Fitting an antibody to a greasy, acid-edged surface on a nucleotidyltransferase domain

The site on this nucleotidyltransferase domain from Coriobacteriia poses a mixed chemical problem. Its helices and strands expose aliphatic and aromatic side chains, with carboxylates close beside them. A binder has to cover the nonpolar surface without stripping water from charges it cannot pair. Here the binder is an antibody Fv, numbered sequentially along each chain. All structures and all gains or losses in binding are computed, and none has been checked by experiment.

The target sequence is: MNHLRLIDILDSNLELFSQFDHVYLFGSALSASGLSAGSDIDLLLLYSKYSDQLVSGCEQISQKLGNETGRVVDLTVLGIDEERHVGFLDRISPHYRKIK

The starting antibody is: VH: DVKLVESGGGLVKPGGSLKLSCAASGFEFGFAKMSWVRQTPEKRLEWVAIIKIVGSNIYYSDSVKGRFTISRDNAKNTLYLQMSSLKSEDTAMYYCTRAKPSGRRSVYFDYWGQGTSVTVSS VL: DIQMTQSPASLSASVGETVTITCRASGNIYKSLAWYQQKQGKSPQLLVYNADNLADGVPSRFSGSGSGTQYSLKINSLQPEDFGSYYCQHSYSYPLTFGGGTKLEIK

The predicted pose of the binder on its target:
């Protein structure tokens, strides 16, 4: 699967991310050769306020996108302040794409 | 503060079963990738299993595949390891660990519990 | 599977000395490497992640370096609390594997 096809799928499913403030695609999906067979789809989800609904939201994201892509969806979920402290985006830069 | 407390270790005969638990606090457990790592009597560290935030994202070392089951209960903030068909080489201190979220391949264990001892002996 | 070869297996040094511990991966791990310290009777603790990032609260006398298959942990000006065991670990692919460990003892 090339990354343009994957981005089209993600953009068609933006409602899945409604509870998260920001969503980023990263990892091998953004390589020049696209996703290899058996590779996971890597997403970073940022939230401003924790709720139990965010956890169930992750299950829905994984199930829906897993069904549409045929791939395991690997979710990394961080609070916005936690991400700033860890520097996750800085470390994967420039190999990410903001989806939301 | 992050805290991980393992329990359920003990002495068991070969072929037996044992279930380990890890009580977690001080962080958002439902968003944490969790793992079991064991330390043999020879002091070697061996990764056992990892469970990511979605239940289908589970991986095992080859030495335990088919015999051990990792699971989590997010409502109870608890990680489990069901061990079956135990062998003498499973004798180890079993640590509950949290994976640090720091990059694309970010499975580094930033918090470890005190461990629970498992001895498999006839 | 990627195997980690850690050396030396043991090392004696005096307070104030500088030591270096190395890990070699059997294939490229793209800096997906962590270092852990284990003091006697305690659980391991994360020192370094992503090859060269210090974990929170780790003194600056520790530093990690390397790329590809070759990685090092350097401890400048050893302190009494630095003696114990050190382990590297890769997270590039499953299975995750650890080095065999290095026991650092006071001379």
């Amino acid at each position: 699967m090339n990354h343009l096809r994957l981005i089209d799928i993600l953009d068609s499913n933006l409602e899945l991310f409604s509870q998260f403030d920001h969503v980023y695609l990263f990892g091998s999906a953004l390589s020049a050769s696209g996703l290899s067979a058996g590779s996971d789809i890597d997403l970073l989800l940022l939230y401003s306020k924790y709720s139990d609904q965010l956890v169930s939201g992750c299950e829905q994201i994984s199930q829906k996108l897993g069904n549409e892509t045929g791939r395991v969806v690997d979710l990394t979920v961080l609070g916005i302040d936690e991400e700033r402290h860890v520097g996750f985006l800085d470390r994967i830069s420039p190999h990410y794409r903001k989806i939301k | 503060d992050v805290k991980l407390v393992e329990s359920g270790g003990g002495l068991v005969k070969p072929g037996g079963s044992l279930k380990l638990s890890c009580a977690a606090s001080g962080f958002e457990f439902g968003f944490a990738k969790m793992s079991w790592v064991r330390q043999t009597p020879e002091k070697r560290l061996e990764w056992v299993a990892i469970i990511k935030i979605v239940g289908s994202n589970i991986y095992y070392s080859d030495s335990v595949k088919g015999r051990f089951t990792i699971s989590r209960d997010n409502a109870k903030n608890t990680l489990y390891l069901q061990m079956s068909s135990l062998k003498s080489e499973d004798t180890a201190m079993y640590y509950c660990t949290r994976a640090k979220p720091s990059g694309r391949r970010s499975v580094y264990f930033d918090y470890w519990g005190q461990g629970t001892s498992v001895t498999v002996s006839s | 599977d990627i195997q980690m070869t850690q050396s030396p297996a043991s090392l004696s040094a005096s307070v104030g000395e500088t030591v270096t511990i190395t890990c070699r991966a059997s294939g490229n791990i793209y800096k997906s490497l962590a270092w852990y310290q284990q003091k006697q009777g305690k659980s391991p603790q994360l020192l370094v992640y992503n090859a060269d990032n210090l974990a929170d609260g780790v003194p600056s006398r520790f530093s990690g370096s390397g790329s590809g298959t070759q990685y090092s942990l350097k401890i400048n000006s050893l302190q009494p609390e630095d003696f114990g065991s050190y382990y590297c670990q890769h997270s590039y692919s499953y299975p995750l594997t650890f080095g065999g460990g290095t026991k650092l003892e006071i001379k």

At the start, heavy-chain F31 lies among the target's Y47, Y50, L54, V55 and V77, while heavy-chain K33 and K52 pair with the target's D74. Each mutant is built on, and compared with, the best design so far, called the reference.

The first mutant has heavy-chain N to R at position 57 and R to K at position 105. N57, in CDR-H2, only grazes the target's V72, V73 and D74, and R105, in CDR-H3, has no lasting contact. Computed binding goes up, and this becomes the reference. R57 forms a salt bridge with the target's D40, hydrogen bonds to its G38 backbone and rests on its V72, while K105 pairs with its D42. Reaching these carboxylates probably helps, though the two mutations share the credit.

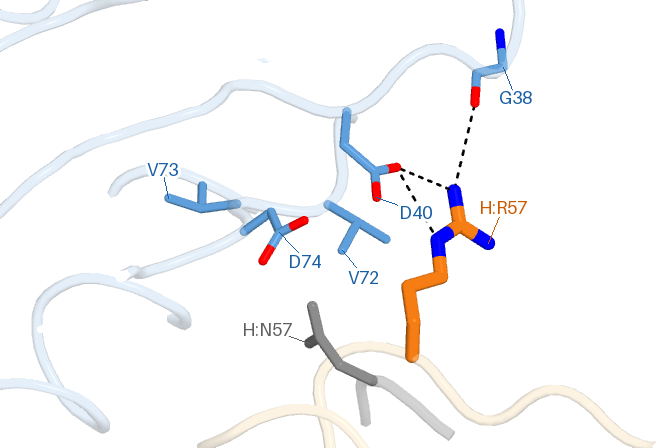
Heavy-chain N to R at position 57 near the target's G38, D40, V72 and D74, with the old side chain gray, the new one orange and target residues blue. Throughout, dashed lines are the polar contacts of just the one model drawn; the text goes by what most predictions agree on, which may be fewer bonds.

Next is heavy-chain E to R at position 28, where the CDR-H1 glutamate leans on the target's Y50. The modelled interface improves, and the mutation is kept. R28 touches the same tyrosine, and heavy-chain K105 gains a salt bridge to the target's D74. A cation may suit both the aromatic ring and this acidic site better than another acid does.

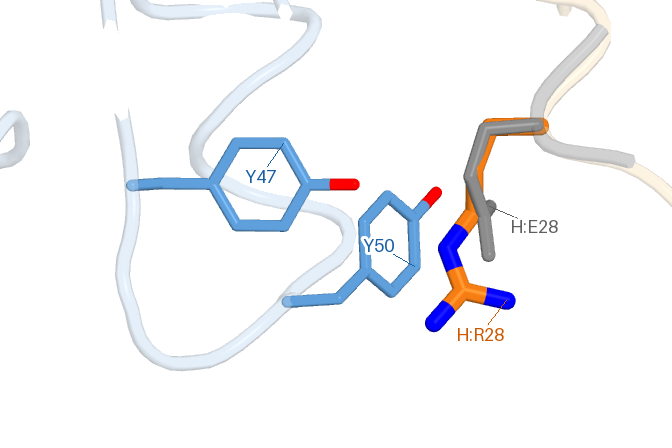
Heavy-chain E to R at position 28, beside the target's Y47 and Y50.

Heavy-chain I to V at position 53 shortens a CDR-H2 side chain that sits against the target's L75. This mutant is predicted to bind worse and is dropped. V53 hardly reaches L75, so with these neighbours the missing carbon seems to leave the packing loose.

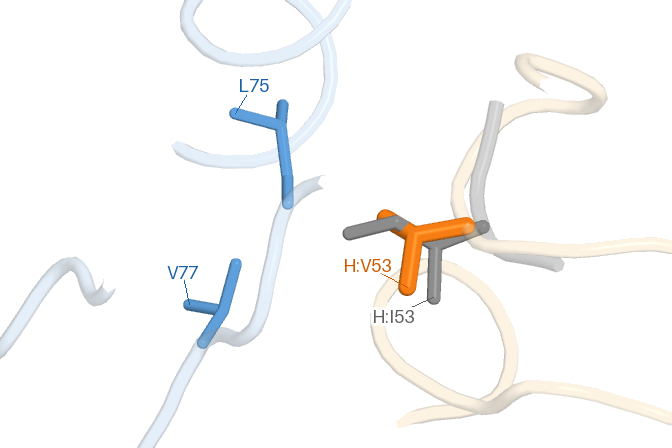
Heavy-chain I to V at position 53, with the target's L75 and V77.

Heavy-chain P to A at position 101 replaces a CDR-H3 ring resting on the target's L78. Computed binding stays about level, so the reference stands. A101 merely brushes the target's F88, and heavy-chain K105 loses its salt bridges. Gains elsewhere, including a pairing of heavy-chain K100 with the target's E82, may offset those losses.

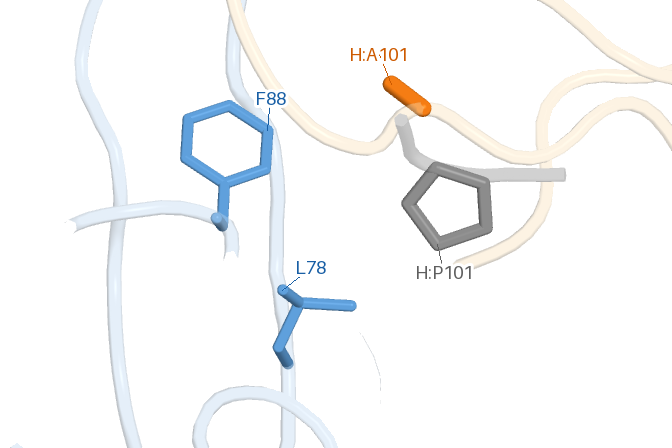
Heavy-chain P to A at position 101, with the target's L78 and F88.

Another mutant combines heavy-chain F to E at position 31 and S to R at position 56 with light-chain Y to F at position 49. F31 fills the target's hydrophobic patch around Y47 and V55, whereas S56 skims its V72 and V73, and Y49 its R91. The modelled interface deteriorates sharply, and no reliable arrangement of the complex emerges. A carboxylate in the greasy patch is the likeliest cause, but it is not tested alone.

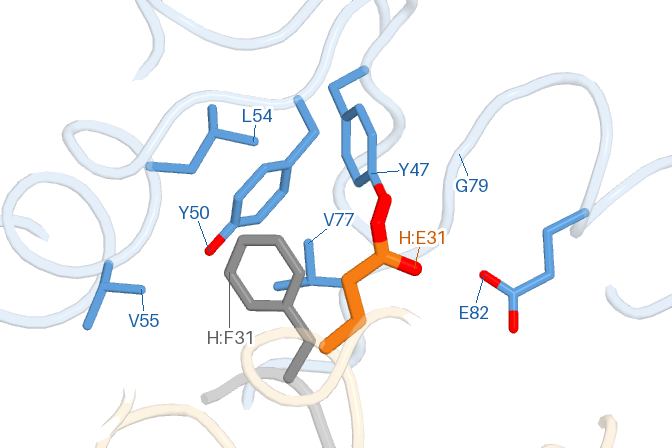
Heavy-chain F to E at position 31, among the target's Y47, Y50, L54, V55 and V77.

Heavy-chain G to D at position 103 adds a side chain where CDR-H3 just skirts the target's F88, R91 and I92. The modelled interaction is essentially unchanged, and glycine stays. D103 lies against those residues but forms no salt bridge with R91, so the added contact may only repay the cost of partly burying a charge.

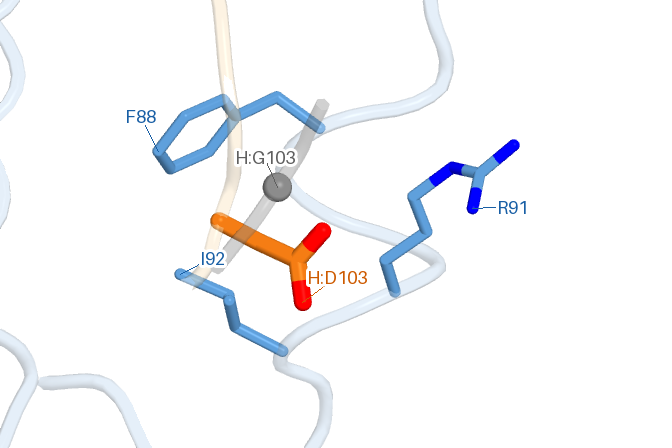
Heavy-chain G to D at position 103, facing the target's F88, R91 and I92.

Now the heavy chain takes F to L at position 31, I to V at position 53 and R to Q at position 104. F31 covers the hydrophobic patch, including the target's C58, I53 touches its L75, and R104 has no stable partner. The combination is predicted to boost binding and becomes the reference. L31 keeps the patch apart from C58, V53 now meets the target's C58, L75 and V77, and Q104 reaches its I92. Heavy-chain K33 and Y59 gain hydrogen bonds to the target's T76 and D40, respectively. The same valine was unfavorable alone, so perhaps the smaller L31 lets it settle closer, though no single mutation can be credited.

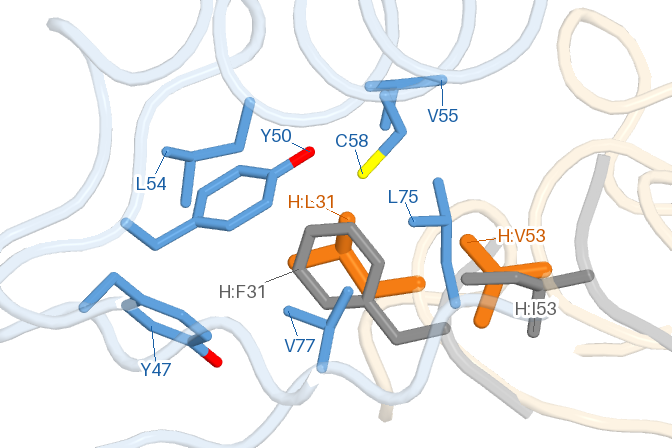
Heavy-chain F to L at position 31 and I to V at position 53, with the target's Y47, Y50, L54, V55, C58, L75 and V77.

Light-chain Y to L at position 94 alters a CDR-L3 residue with no persistent target contact. Computed binding goes down, and the tyrosine is retained. L94 is equally out of touch, and light-chain Y49 and N50 even gain hydrogen bonds, so the contacts do not explain the loss.

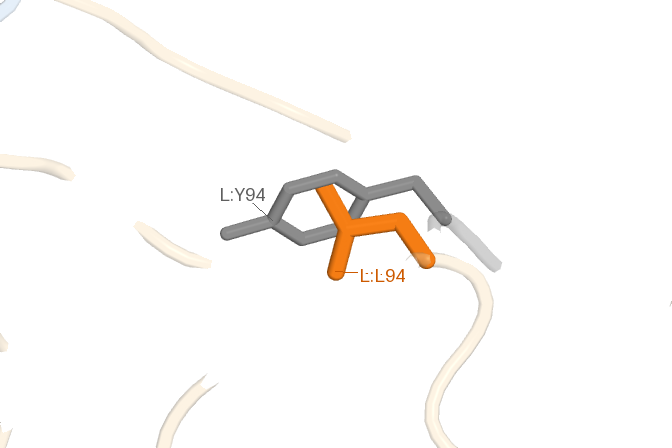
Heavy-chain residues aside, the close-up shows light-chain Y to L at position 94, with no target residue near enough to draw.

Heavy-chain P to Y at position 101 comes with light-chain Y to H at position 49. In this reference, P101 nestles against the target's T76, L78 and F88, and the framework residue Y49 grazes its H85 and V86. The modelled interaction gets weaker, so neither is kept. Y101 hydrogen bonds to the target's T76 but leaves L78 and F88, heavy-chain K33 loses its hold on T76, and H49 makes no regular contact. The tyrosine may be too bulky to sit where proline does.

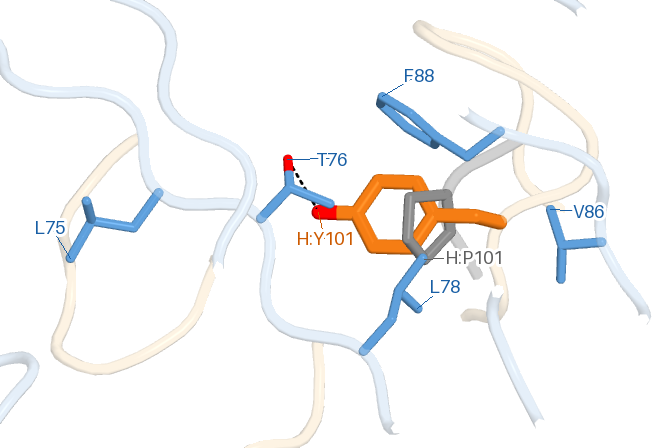
Heavy-chain P to Y at position 101, near the target's T76, L78 and F88.

A further mutant has heavy-chain V to I at position 54 and G to S at position 103. V54 lies on the target's helix at C58 and E59, and G103 passes lightly over its F88, R91 and I92. It is predicted to bind far worse, with no trustworthy placement on the target, and is discarded. Since position 103 accepted aspartate in an earlier reference, crowding by I54 is the more plausible, though unproven, explanation.

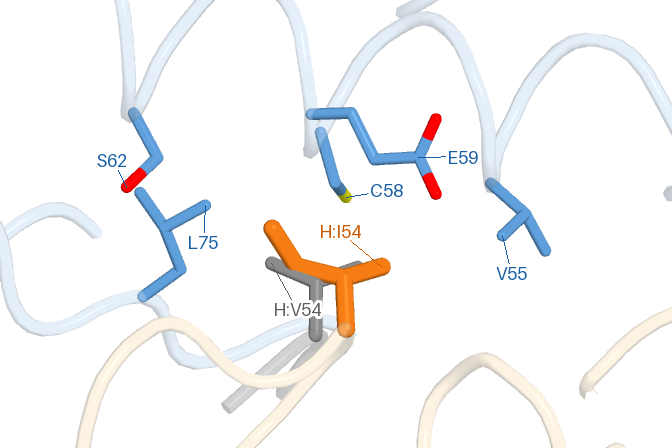
Heavy-chain V to I at position 54, beside the target's C58, E59 and S62.

Heavy-chain K to H at position 33 is joined by light-chain N to T at position 50 and D to E at position 56. K33 hydrogen bonds to the target's T76, N50 leans on its R91, and D56 is just within reach of its H85. Computed binding hardly moves, and the reference holds. The new residues make glancing contact at most, but heavy-chain K52 takes up a hydrogen bond to T76 and heavy-chain S56 finds the target's L75 backbone. These may compensate, even as heavy-chain K105 loses the target's D40 and D42.

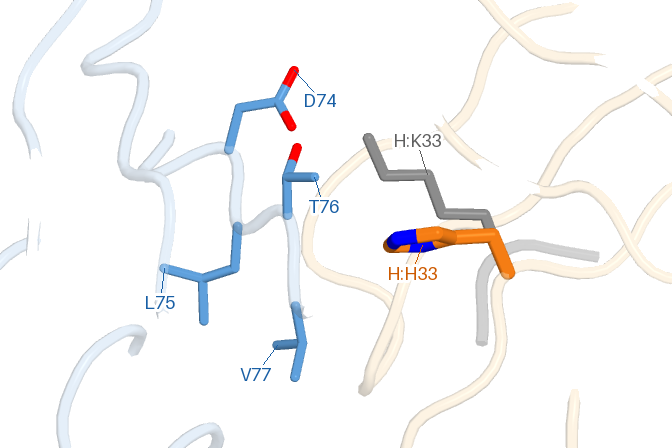
Heavy-chain K to H at position 33, along the target's D74, L75, T76 and V77.

Heavy-chain L to W at position 31 is paired with K to Y at position 100 of the same chain. L31 occupies the hydrophobic patch, and K100 forms a salt bridge with the target's E82. Computed binding goes down steeply, leaving no dependable model of the complex, and both are rejected. Tryptophan may overfill a space that accepts leucine or phenylalanine, and tyrosine cannot replace the lysine's charge. Either could be responsible.

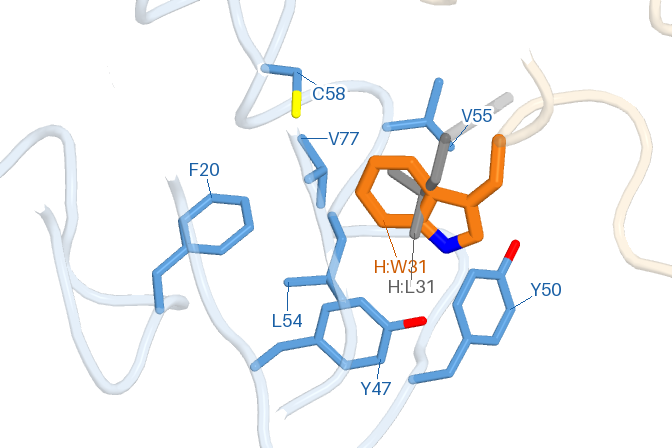
Heavy-chain L to W at position 31, surrounded by the target's Y47, Y50, L54, V55 and V77.

Heavy-chain R to T at position 57 arrives with light-chain K to P at position 31 and Y to S at position 49. R57 pairs with the target's D40 and lies across its V72 and D74, while K31 grazes its R91 and Y49 its H85 and V86. The modelled interface deteriorates, and the set is dropped. T57 retains only V72, and neither light-chain replacement holds a contact. The lost salt bridge is a reasonable suspect, although proline could also disturb CDR-L1.

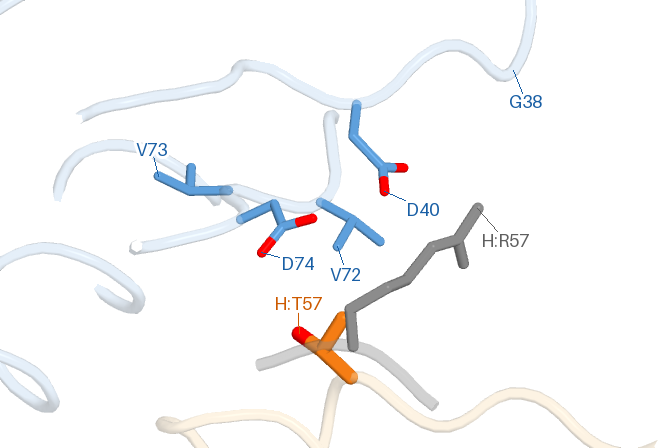
Heavy-chain R to T at position 57, with the target's D40, V72 and D74.

The next pair is heavy-chain V to F at position 53 and light-chain N to Q at position 50. V53 fits among the target's C58, L75 and V77, and N50 rests against its R91. They are predicted to diminish binding greatly and are set aside. No convincing docked structure results, but a phenyl ring plausibly exceeds the room at position 53.

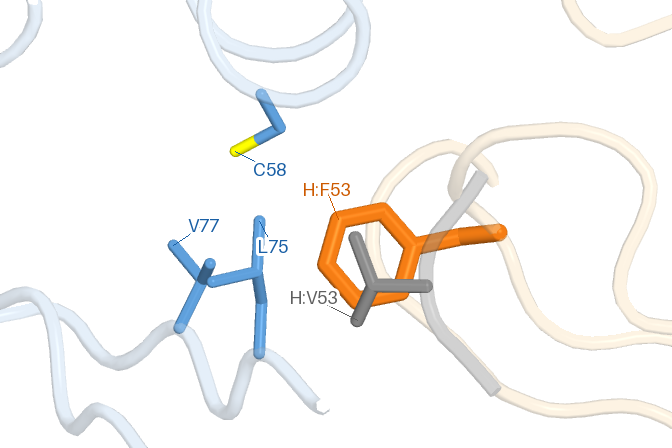
Heavy-chain V to F at position 53, against the target's C58, L75 and V77.

Heavy-chain R to Q at position 57 and K to P at position 100 replace the residues that pair with the target's D40 and E82, respectively. The modelled interaction gets much weaker, and the reference is unchanged. Q57 keeps the target's V72 and hydrogen bonds to its V73 backbone, while P100 finds no partner. Losing both salt bridges is probably costly, and proline may also reshape CDR-H3.

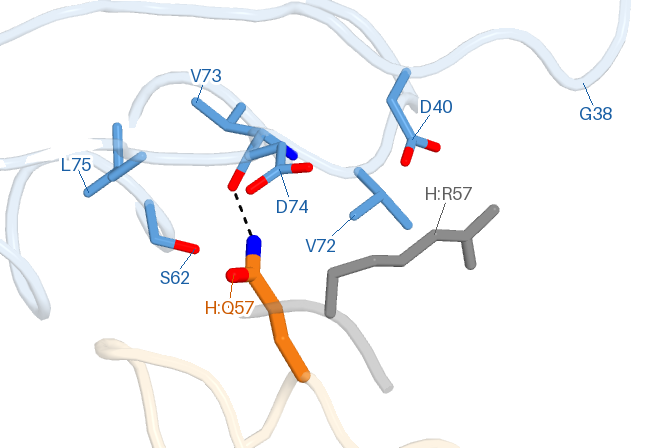
Heavy-chain R to Q at position 57, near the target's D40, V72, V73 and D74.

Heavy-chain S to V at position 102 accompanies light-chain Y to G at position 30. The S102 backbone hydrogen bonds to the target's R91, which Y30 touches only lightly. This mutant is predicted to bind worse and is not kept. V102 preserves the backbone bond, but G30 has no contact, and heavy-chain K33, V53 and Y59 each lose an interaction. The whole antibody may shift a little, and the responsible mutation is unclear.

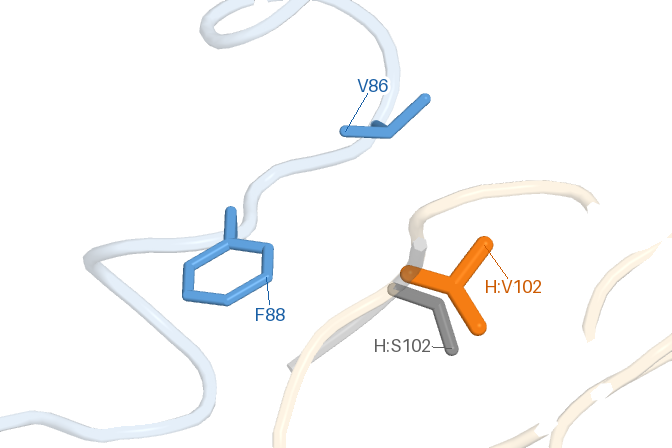
Heavy-chain S to V at position 102, with the target's V86 and F88.

Heavy-chain R to Q at position 57 is also tried alone, again replacing the partner of the target's D40. Computed binding goes down, so arginine stays. Q57 once more meets the target's V72 and V73 backbone, which apparently cannot make up for the salt bridge. The loss is smaller than with P100 present, suggesting that the mutation at heavy-chain position 100 carried its own penalty.

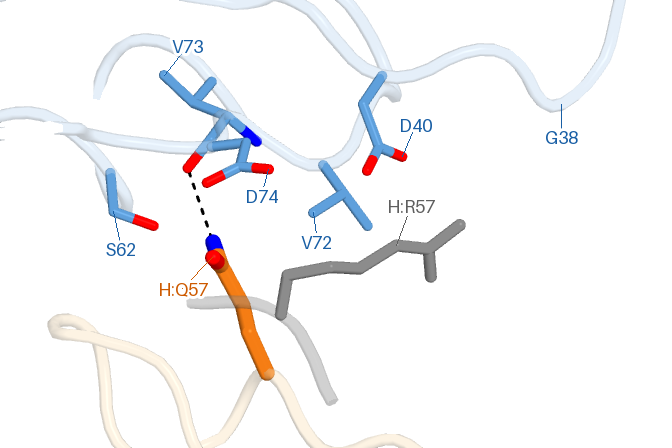
Heavy-chain R to Q at position 57, shown with the target's G38, D40, V72 and V73.

Light-chain D to Q at position 56 neutralizes a CDR-L2 residue that only brushes the target's H85. The modelled interface is about as good as before, and the reference remains. Q56 has no settled contact, consistent with a peripheral position, and heavy-chain S102 and Q104 lose their contacts at no evident cost.

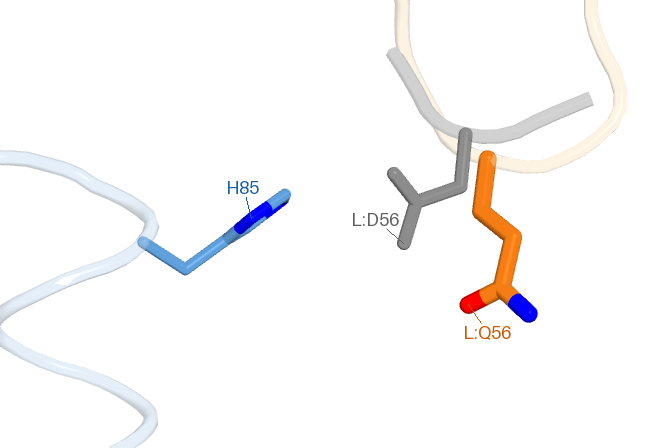
Light-chain D to Q at position 56, near the target's H85.

The best design overall is the seventh mutant, carrying heavy-chain R28, L31, V53, R57, Q104 and K105 with the original light chain. It is predicted to bind far better than the start, although confidence in its modelled interface is only moderate.

Its sequence is: VH: DVKLVESGGGLVKPGGSLKLSCAASGFRFGLAKMSWVRQTPEKRLEWVAIIKVVGSRIYYSDSVKGRFTISRDNAKNTLYLQMSSLKSEDTAMYYCTRAKPSGQKSVYFDYWGQGTSVTVSS VL: DIQMTQSPASLSASVGETVTITCRASGNIYKSLAWYQQKQGKSPQLLVYNADNLADGVPSRFSGSGSGTQYSLKINSLQPEDFGSYYCQHSYSYPLTFGGGTKLEIK

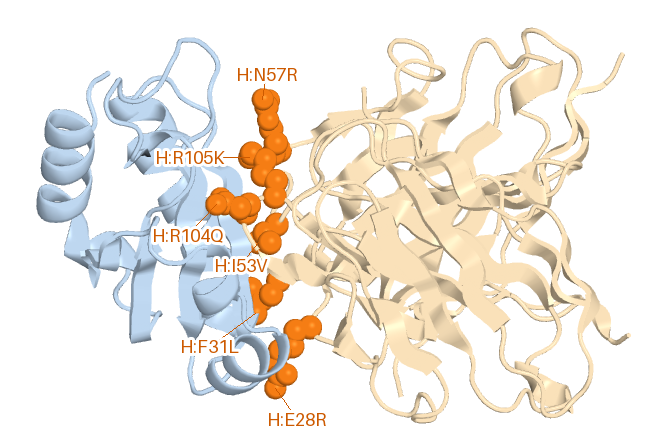
The final complex, with the target pale blue, the antibody pale orange and side chains that differ from the start as orange spheres.

The predictions favor an interface carried by the heavy chain, with a snug hydrophobic core. Heavy-chain position 31 suits a medium-sized nonpolar side chain against the target's Y47, Y50, L54, V55 and V77. Small branched residues at heavy-chain positions 53 and 54 cover the target's C58 and its surroundings, with V53 favored only alongside L31 and Q104. Heavy-chain P101 fits over the target's L78 and F88, though alanine was tolerated earlier.

Around this core, the predictions favor positive charge on the heavy chain: R57 for the target's D40, K100 for its E82 and R28 beside its Y50. Heavy-chain K52 and K105 also meet the target's aspartates, though some of the K105 salt bridges come and go with little effect. Avoid neutralizing heavy-chain R57. Charge at heavy-chain position 31 and extra bulk at positions 31, 53, 54 or 101 also look risky, although that evidence comes from combined mutations. The light chain contributes mainly near the target's R91, yet even its Y94, which makes no steady contact, is best left alone.